Nanobody design against hydroxymethylglutaryl-CoA reductase

The target is hydroxymethylglutaryl-CoA reductase from an Anaerolineae bacterium.

Target sequence: MSSTPVSILSKFYEQDSLHNTDDGFELVFRNRLAPTTLIGVGPLTIDGEQYSGEQVVIQLERPREGHSRPPTPIVRTAEQISDEKRVSFGVNVIARVAVSGPQLSPGPYRVALALRTKEVGDITVTADDEIVAEP

Starting nanobody binder, numbered sequentially along its chain: QVQLVESGGGLVQPGGSLRLSCAASGFSLSRALSSWVRQAPGEGFEWVSSITPDGDISDGDSAKGRFTTSRDDAKNTLYLQMSNLQPEDTGVYYCATIFHDSSGNARLSWGQGTQVTVSS

The predicted pose of the binder on its target:
Amino acid sequence: MSSTPVSILSKFYEQDSLHNTDDGFELVFRNRLAPTTLIGVGPLTIDGEQYSGEQVVIQLERPREGHSRPPTPIVRTAEQISDEKRVSFGVNVIARVAVSGPQLSPGPYRVALALRTKEVGDITVTADDEIVAEP
Amino acid sequence: QVQLVESGGGLVQPGGSLRLSCAASGFSLSRALSSWVRQAPGEGFEWVSSITPDGDISDGDSAKGRFTTSRDDAKNTLYLQMSNLQPEDTGVYYCATIFHDSSGNARLSWGQGTQVTVSS
């Protein structure tokens, strides 16, 4: 039988990060497990609707360490990440994923982000979140 | 049936040493991306170290110079050798893995943890 507590592992997604933007929507992931090398990103799936390519922008940023300024974020579209154009995804790196397109209606969503990694192959991070209705 | 079982924790005085084990069954650690993570009471998880399928080890700041990660593929067991332990190392230590099942789907598995307490 599995002894893994699923709720602990849900921390790979930043809960409550799903929200609409002027140009679409955005959500946030954080690498909490192991340094990896991204050789592909996408699709992002939101309740079965897939987003990929140039409409998906990934911003990789490190949290501030002490007083030092954090390094400049790396910004790529999902189309710009490939085996020929690899991107480091280190531990505690935040992946802010922004999608250009129609905004999402208020309500619950299942989100899934596909990642292709050099070290362990293809993985998918899933979570449940929601778009909150405006008053 | 996938299982990870951590062991080797206990109570130790500051400056002491412990060796943690994580025995895996249902899949091979030699094909997994594996990590040690820890959680102090009332706090979030802190990454300690990782080892790739190819055997490349990465250490977090808490592990550098004090902790050594290794894997015994014949025993399908991951190890964390800890030395010079301090009270801030107190917490539950987990092993976590990403591996692909027989259908080719990536799975994330996580043990129940082993308690490490460093107290005078």

Every structure and binding outcome here is a computed prediction, and none has been measured.

Would aspartate in place of Thr52, histidine in place of Pro53 and isoleucine in place of Leu108 change the starting binder's predicted binding? The first two, in the binding loop CDR2, rest against target Glu119, and Leu108 in CDR3 meets target Phe12. Yes, predicted binding is far weaker. No reliable pose emerges to explain why, and the starting design remains the reference, the best so far.

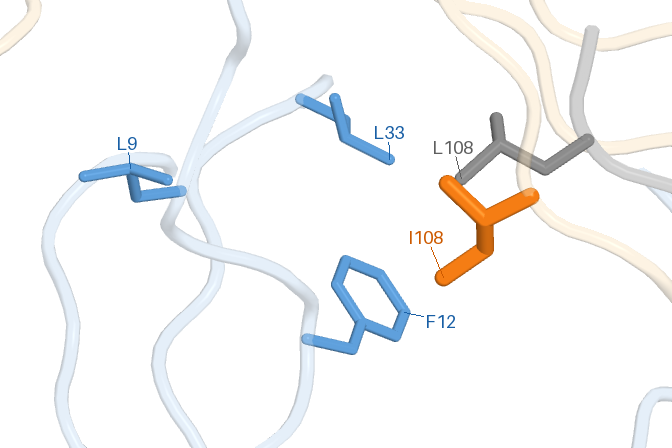
Isoleucine (orange) in place of binder Leu108 (gray), with target Leu9, Phe12 and Leu33 (blue). In every panel, a dashed line is a polar contact in that particular model; some don't hold up in repeat predictions, and the text doesn't count them.

Consider just aspartate in place of Thr52 and histidine in place of Pro53, the binder residues lying on target Glu119. Does the pair raise, lower or preserve predicted binding? It lowers it, and the reference stands. The binder shifts, its Asp52 and Asp56 form salt bridges with target Lys118, and His53 hydrogen-bonds to that lysine's backbone. In this pose, however, Asp52 lies close to the negative charge of Glu119, and repulsion may outweigh the gains.

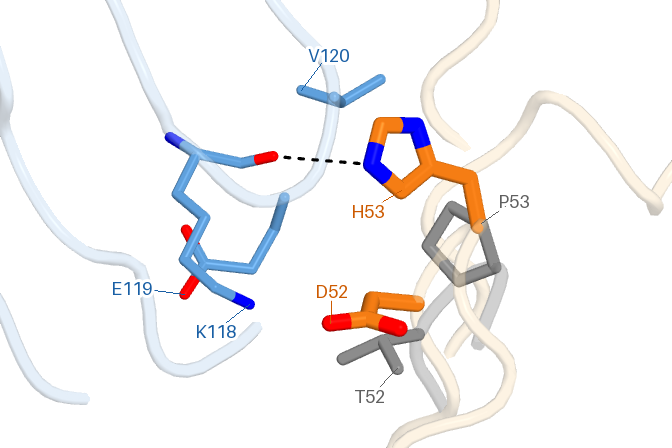
Aspartate in place of binder Thr52 and histidine in place of Pro53, with target Lys118, Glu119 and Val120.

What is the expected effect of aspartate in place of Ser50 and serine in place of Ala106? Binder Ser50 in CDR2 hydrogen-bonds to the backbone of target Leu33 and touches Ala34, while Ala106 in CDR3 meets target Ile123. Binding is expected to fall sharply, so neither is kept. The pose is uncertain, but putting a charge and a hydroxyl against largely nonpolar surfaces could be costly.

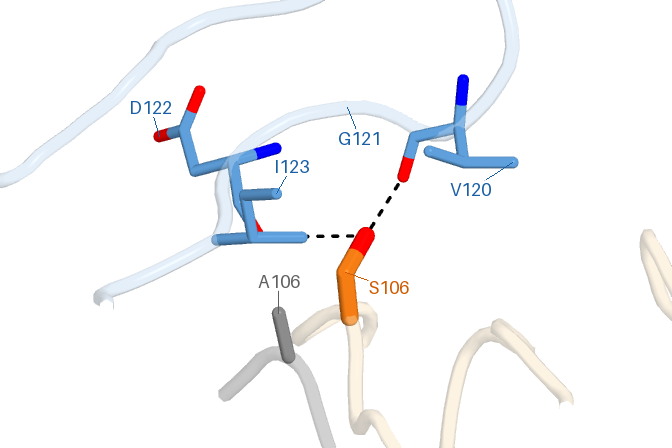
Serine in place of binder Ala106, with target Val120 through Ile123.

Do asparagine in place of Ser35, aspartate in place of Ser103 and alanine in place of Ser109 bring a predicted gain in affinity? Binder Ser35 in CDR1 touches target Leu33 and hydrogen-bonds to its backbone, while the two CDR3 serines have no steady partner. Yes, predicted affinity improves, and this design becomes the reference. Asn35 keeps the contact without the hydrogen bond, Asp103 stays free, and Ala109 grazes target Thr4 through Val6. A few contacts elsewhere go, but in the binder's framework Val2 now meets target Val6 and Leu4 makes a backbone hydrogen bond to target Thr4. This hold on the target's N-terminal segment may explain the gain, though no single mutation can be credited.

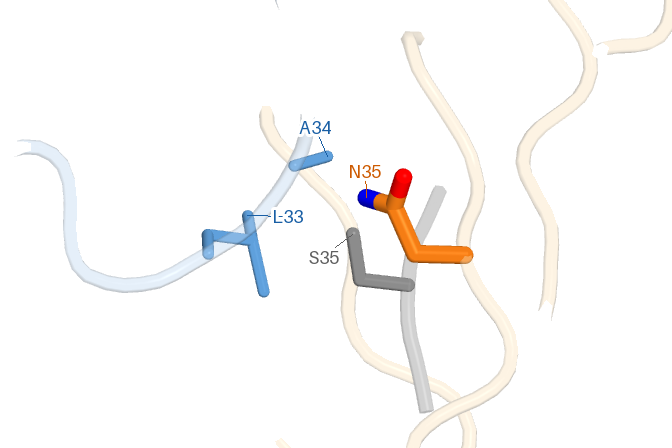
Asparagine in place of binder Ser35, with target Leu33 and Ala34.

What do tyrosine in place of His100 and glutamine in place of Leu108 do to modelled binding? In the reference's CDR3, His100 touches target Val120 and hydrogen-bonds to the backbone of Asp122, while Leu108 pairs backbone to backbone with target Ser7. They greatly impair modelled binding and are dropped. No dependable pose results, so crowding by tyrosine and the polarity of glutamine are only possible causes.

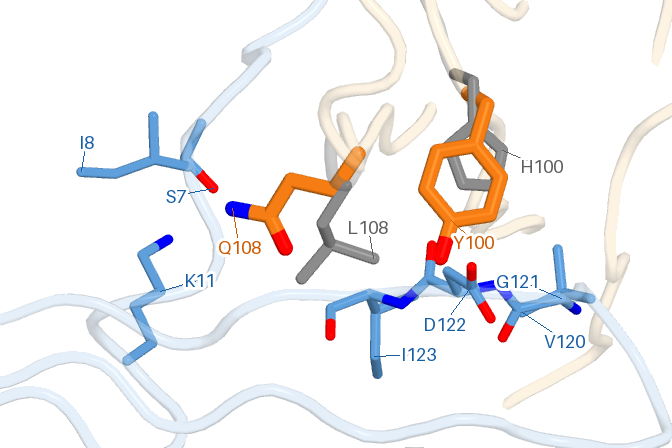
Tyrosine in place of binder His100 and glutamine in place of Leu108, laid onto the reference pose, with target Ser7, Ile8, Val120 and Asp122.

Do asparagine in place of Arg107 and serine in place of Leu108 raise predicted binding? These CDR3 neighbours contact target Val6 and the backbone of Ser7, respectively. They don't; the prediction is far weaker, and the reference stays. The binder moves, leaving Asn107 without a steady partner and bringing Ser108 and Trp110 onto target Ile8. Binder Val2 and Leu4 lose their contacts, suggesting that the short polar pair supports the N-terminal segment poorly.

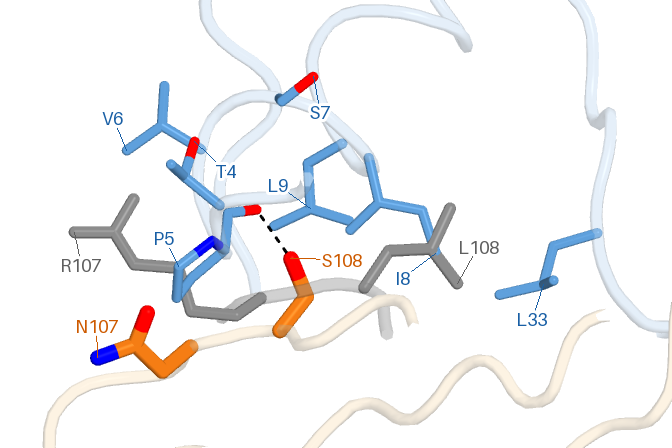
Asparagine in place of binder Arg107 and serine in place of Leu108, with target Thr4 through Leu9.

Would isoleucine in place of Thr52 and lysine in place of Arg107 make the nanobody bind differently in the prediction? The old residues lie against target Glu119 and Val6, respectively. Yes, it is predicted to bind much more weakly, and both are discarded. Ile52 still meets Glu119, but Lys107 holds nothing steadily, and binder Leu4 and Phe99 let go of target Thr4 and Val6. Keeping the positive charge at 107 is apparently not enough to keep this packing.

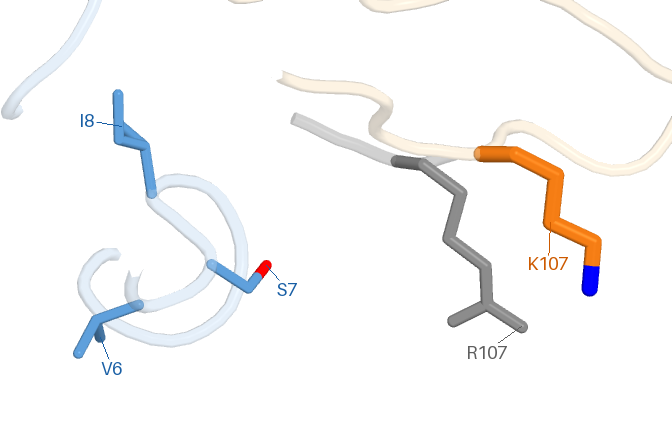
Lysine in place of binder Arg107, with target Val6, Ser7 and Ile8.

Consider valine in place of binder Leu33, arginine in place of Leu108 and proline in place of Ala109. The first, in CDR1, covers target Glu119 and Val120, the second bonds to target Ser7, and the third skims target Thr4 through Val6. Does predicted binding rise, fall or hold? It falls steeply, and none is kept. There is no trustworthy pose, though proline may distort the backbone beside the bond to Ser7.

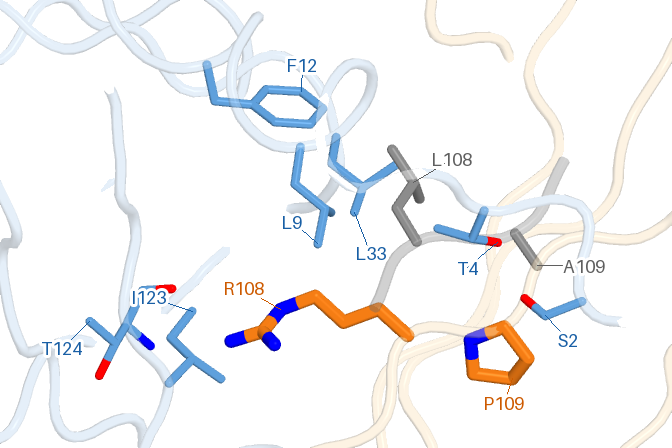
Arginine in place of binder Leu108 and proline in place of Ala109, with target Thr4, Leu9, Phe12 and Leu33.

What effect is expected from aspartate in place of Thr52 and leucine in place of Arg107, binder residues that touch target Glu119 and Val6, respectively? They are expected to enhance binding, and both enter the reference. Asp52 still rests on Glu119, Leu107 reaches target Ile8 as well as Val6, and framework Trp110 gains contact with target Leu33. Leucine plausibly suits its two nonpolar partners, although its share cannot be separated from that of Asp52.

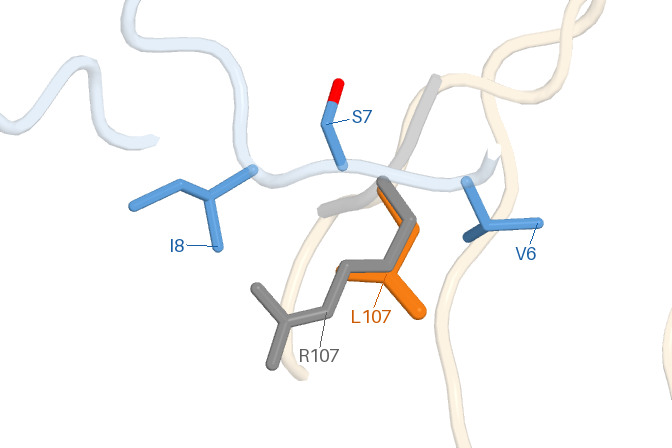
Leucine in place of binder Arg107, with target Val6, Ser7 and Ile8.

Is an affinity gain predicted for lysine in place of binder Leu33 and alanine in place of Ile98? The leucine touches target Glu119 and Val120, and Ile98 in CDR3 touches target Leu33 and Val120. No, predicted affinity drops greatly, and the reference is unchanged. No pose is convincing. Adding a charge and removing bulk around Val120 probably spoils a hydrophobic cluster, despite the nearby glutamate.

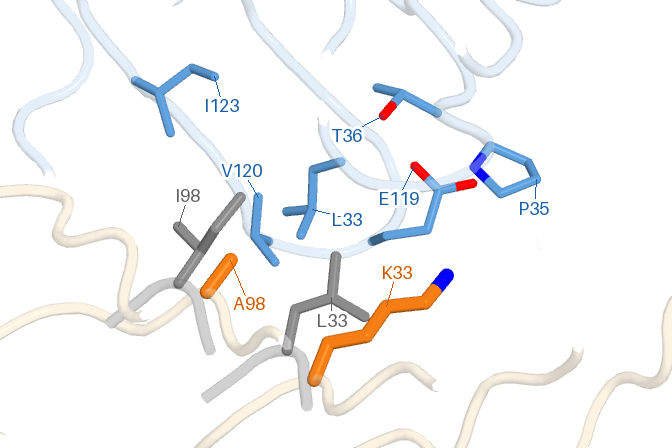
Lysine in place of binder Leu33 and alanine in place of Ile98, with target Leu33, Glu119 and Val120.

What happens to modelled binding with histidine in place of Asp52, leucine in place of Ala106 and isoleucine in place of Leu107? Binder Asp52 meets target Glu119, Ala106 meets target Ile123, and Leu107 spans target Val6 and Ile8. Modelled binding is severely impaired, so all three are dropped. The binder cannot be placed reliably, and the cause stays open, though position 106 may lack room for leucine.

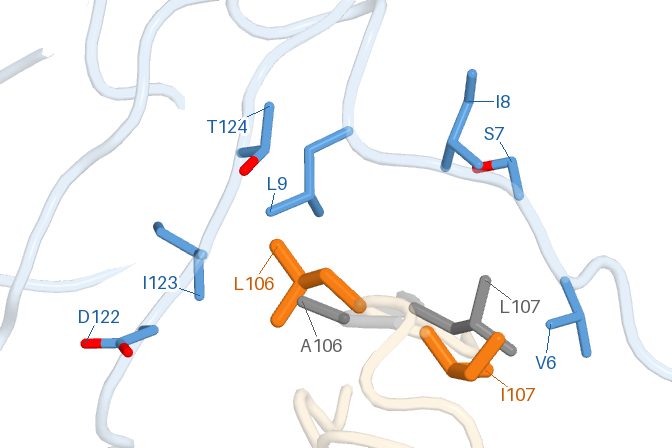
Leucine in place of binder Ala106 and isoleucine in place of Leu107, laid onto the reference pose, with target Val6, Ile8 and Ile123.

Does predicted binding rise with arginine in place of both Leu107 and Ala109? Binder Leu107 sits on target Val6 and Ile8, and Ala109 brushes target Thr4 through Val6. It doesn't; predicted binding falls far below the reference, which stays. Arg107 only grazes target Ser7, and Arg109 finds no steady partner. Binder Leu108 gains target Phe12, but Val2 and Leu4 lose their hold. Long charged side chains seem a poor match for this uncharged stretch.

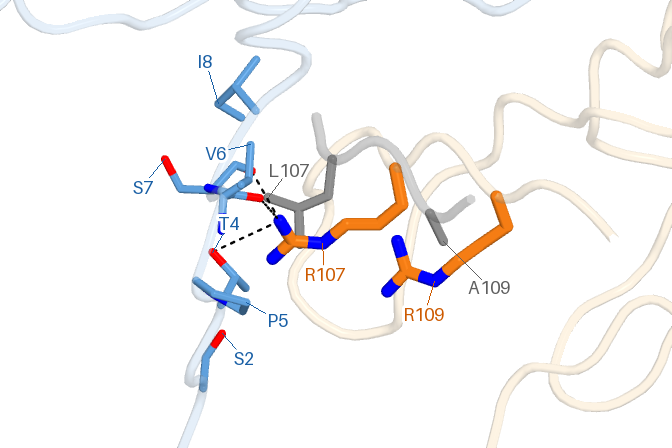
Arginine in place of binder Leu107 and Ala109, with target Thr4 through Ile8.

Would threonine in place of Arg31 and histidine in place of Pro53 alter predicted binding? Arg31 in CDR1 has no steady contact, and Pro53 in CDR2 scarcely reaches target Glu119. Yes, predicted binding is stronger, and this design becomes the reference. Thr31 only brushes target Val120, whereas His53 hydrogen-bonds to the backbones of target Lys118 and Glu119 and lies against Glu119 and Val120. Binder Asp52, Asp54 and Asp56 now form salt bridges with Lys118. These contacts point to His53, though it is not tested alone. The Asp52 and His53 pair set the starting design back, so its value seems to depend on the other mutations present.

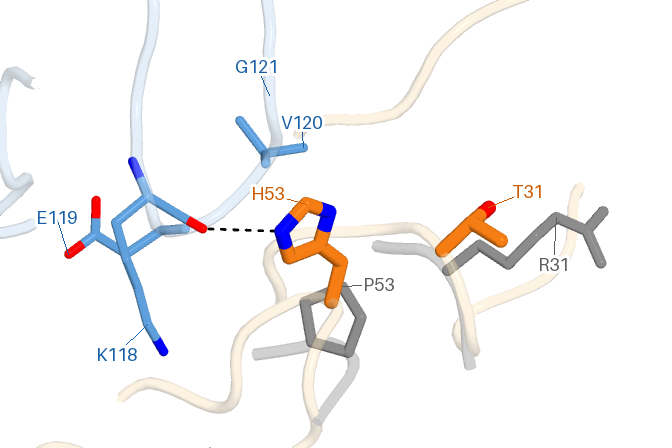
Threonine in place of binder Arg31 and histidine in place of Pro53, with target Lys118 through Gly121.

Consider glutamate in place of Asp52 and tryptophan in place of Ala109. Binder Asp52 pairs with target Lys118 and touches Glu119, while Ala109 lightly contacts target Thr4 through Val6. Do they raise, lower or preserve predicted binding? They lower it greatly and are not kept. With no reliable pose, one guess is that tryptophan crowds the target's N-terminal segment, and another is that glutamate is too long.

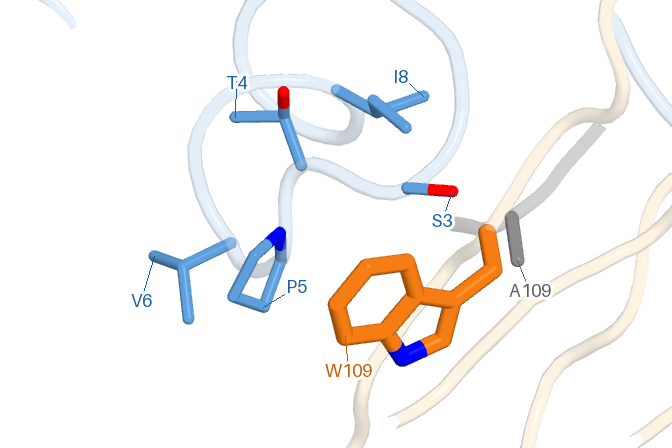
Tryptophan in place of binder Ala109, with target Ser3 through Val6 and Ile8.

What should be expected from serine in place of Thr31, glutamate in place of Asp52 and isoleucine in place of Ala109? Binder Thr31 grazes target Val120, Asp52 engages target Lys118 and Glu119, and Ala109 skims the N-terminal segment. Binding is expected to diminish sharply, and the reference holds. In a shifted pose, Ser31 has no steady contact, Glu52 keeps the salt bridge but leaves Glu119, and Ile109 just reaches target Val6. Binder Leu108 finds target Leu9, but Val2 and Leu4 come away, perhaps because the larger side chains displace the binder.

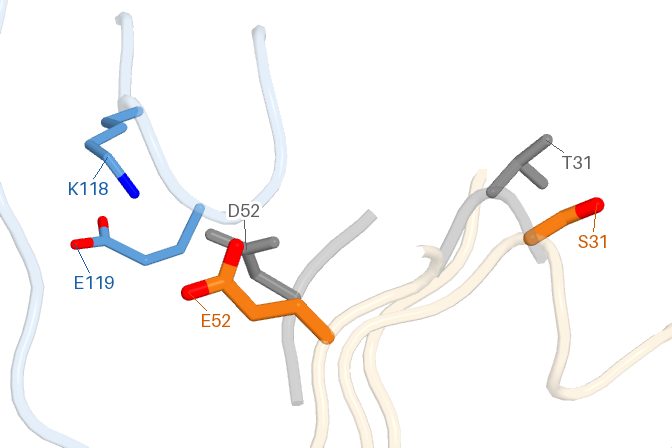
Serine in place of binder Thr31 and glutamate in place of Asp52, with target Lys118 and Glu119.

Do threonine in place of Asp52 and alanine in place of His53 improve predicted affinity? Both CDR2 residues engage target Lys118 and Glu119, and His53 also touches Val120. No, they reduce predicted affinity and are dropped. Thr52 still touches Glu119, but Ala53 has no lasting contact, and the salt bridges from binder positions 52, 54 and 56 all disappear. Asp52 and His53 together appear to position the loop around Lys118.

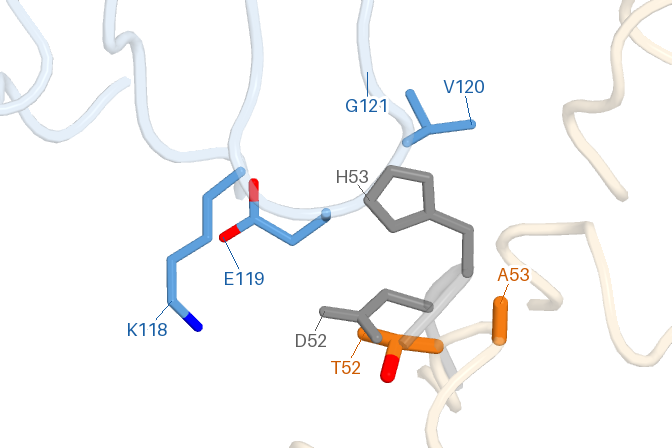
Threonine in place of binder Asp52 and alanine in place of His53, with target Lys118 through Gly121.

What do glutamate in place of Asp52 and isoleucine in place of Leu107 do to modelled binding? Binder Asp52 contacts target Lys118 and Glu119, and Leu107 contacts target Val6 and Ile8. They impair modelled binding severely, leaving the reference as it is. No credible pose is found. Since charge and hydrophobicity are conserved, length or branching probably matters at one or both sites.

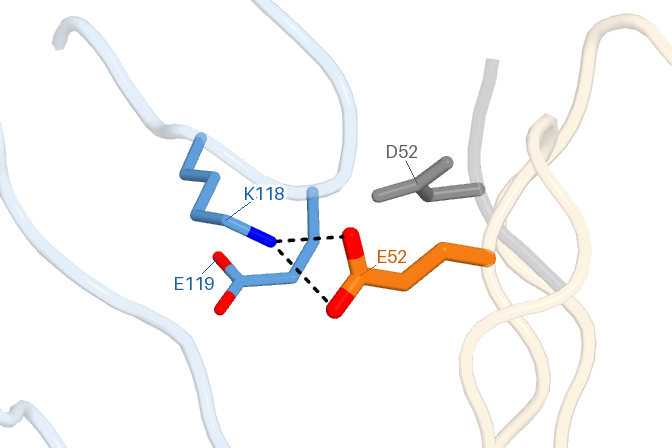
Glutamate in place of binder Asp52, with target Lys118 and Glu119.

Do phenylalanine in place of Asn35, glutamate in place of Asp56 and methionine in place of Ala96 raise predicted binding? Asn35 in CDR1 rests on target Leu33, Ala96 in CDR3 grazes it, and Asp56 in CDR2 pairs with target Lys118. They don't; predicted binding is lower, and none is kept. Phe35 touches target Leu33 and Ala34, Glu56 retains the salt bridge, and Met96 still makes only faint contact. Binder Leu108 gains target Leu33 while Ile98 loses it, and Phe99 leaves target Val6, so the added bulk may disturb neighbouring packing.

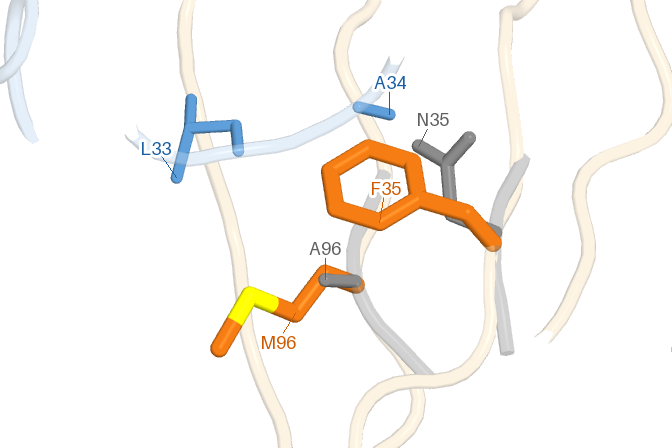
Phenylalanine in place of binder Asn35 and methionine in place of Ala96, with target Leu33 and Ala34.

The best design overall is predicted to bind far better than the start. Its new residues are Thr31, Asn35, Asp52, His53, Asp103, Leu107 and Ala109.

Final sequence: QVQLVESGGGLVQPGGSLRLSCAASGFSLSTALSNWVRQAPGEGFEWVSSIDHDGDISDGDSAKGRFTTSRDDAKNTLYLQMSNLQPEDTGVYYCATIFHDSDGNALLAWGQGTQVTVSS

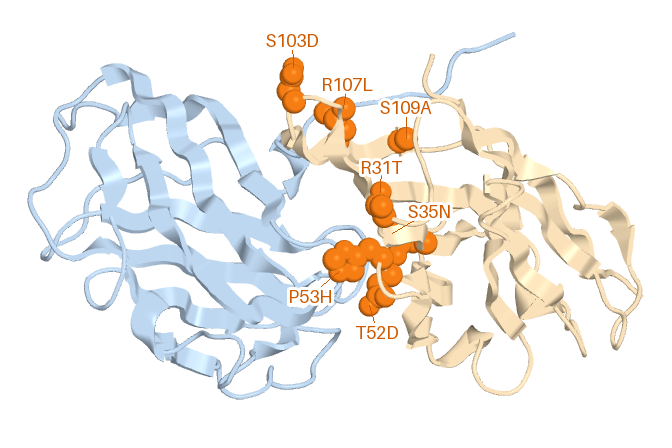
The whole final complex, with the target pale blue, the binder pale orange and the side chains that differ from the start as orange spheres.

The predictions favor a binder that holds three parts of this target. Along target Lys118 through Ile123, they favor short acidic side chains at binder positions 52, 54 and 56 around the lysine, histidines at 53 and 100 hydrogen-bonding to the target backbone, leucine at 33 against Val120, and a small alanine at 106. Around target Leu33 through Pro35, they favor hydrophobic packing from binder Trp47, Ile98 and Trp110, with a modestly sized Asn35. Along target Thr4 through Ile8, they favor backbone hydrogen bonds from binder Leu4, Leu108 and Trp110, nonpolar contact from Val2, Phe99 and Leu107, and alanine at 109.

The predictions disfavor designs with charge at binder positions 33 or 50, glutamate at 52, a polar or beta-branched residue at 107, a replacement for Leu108, or bulk or proline at 109. Every design that keeps a pose but loses the bond from binder Leu4 to target Thr4 fares far worse. Because the mutations all come in groups, these preferences are inferences from combinations, and a pair that hurts in one setting can be favored in another.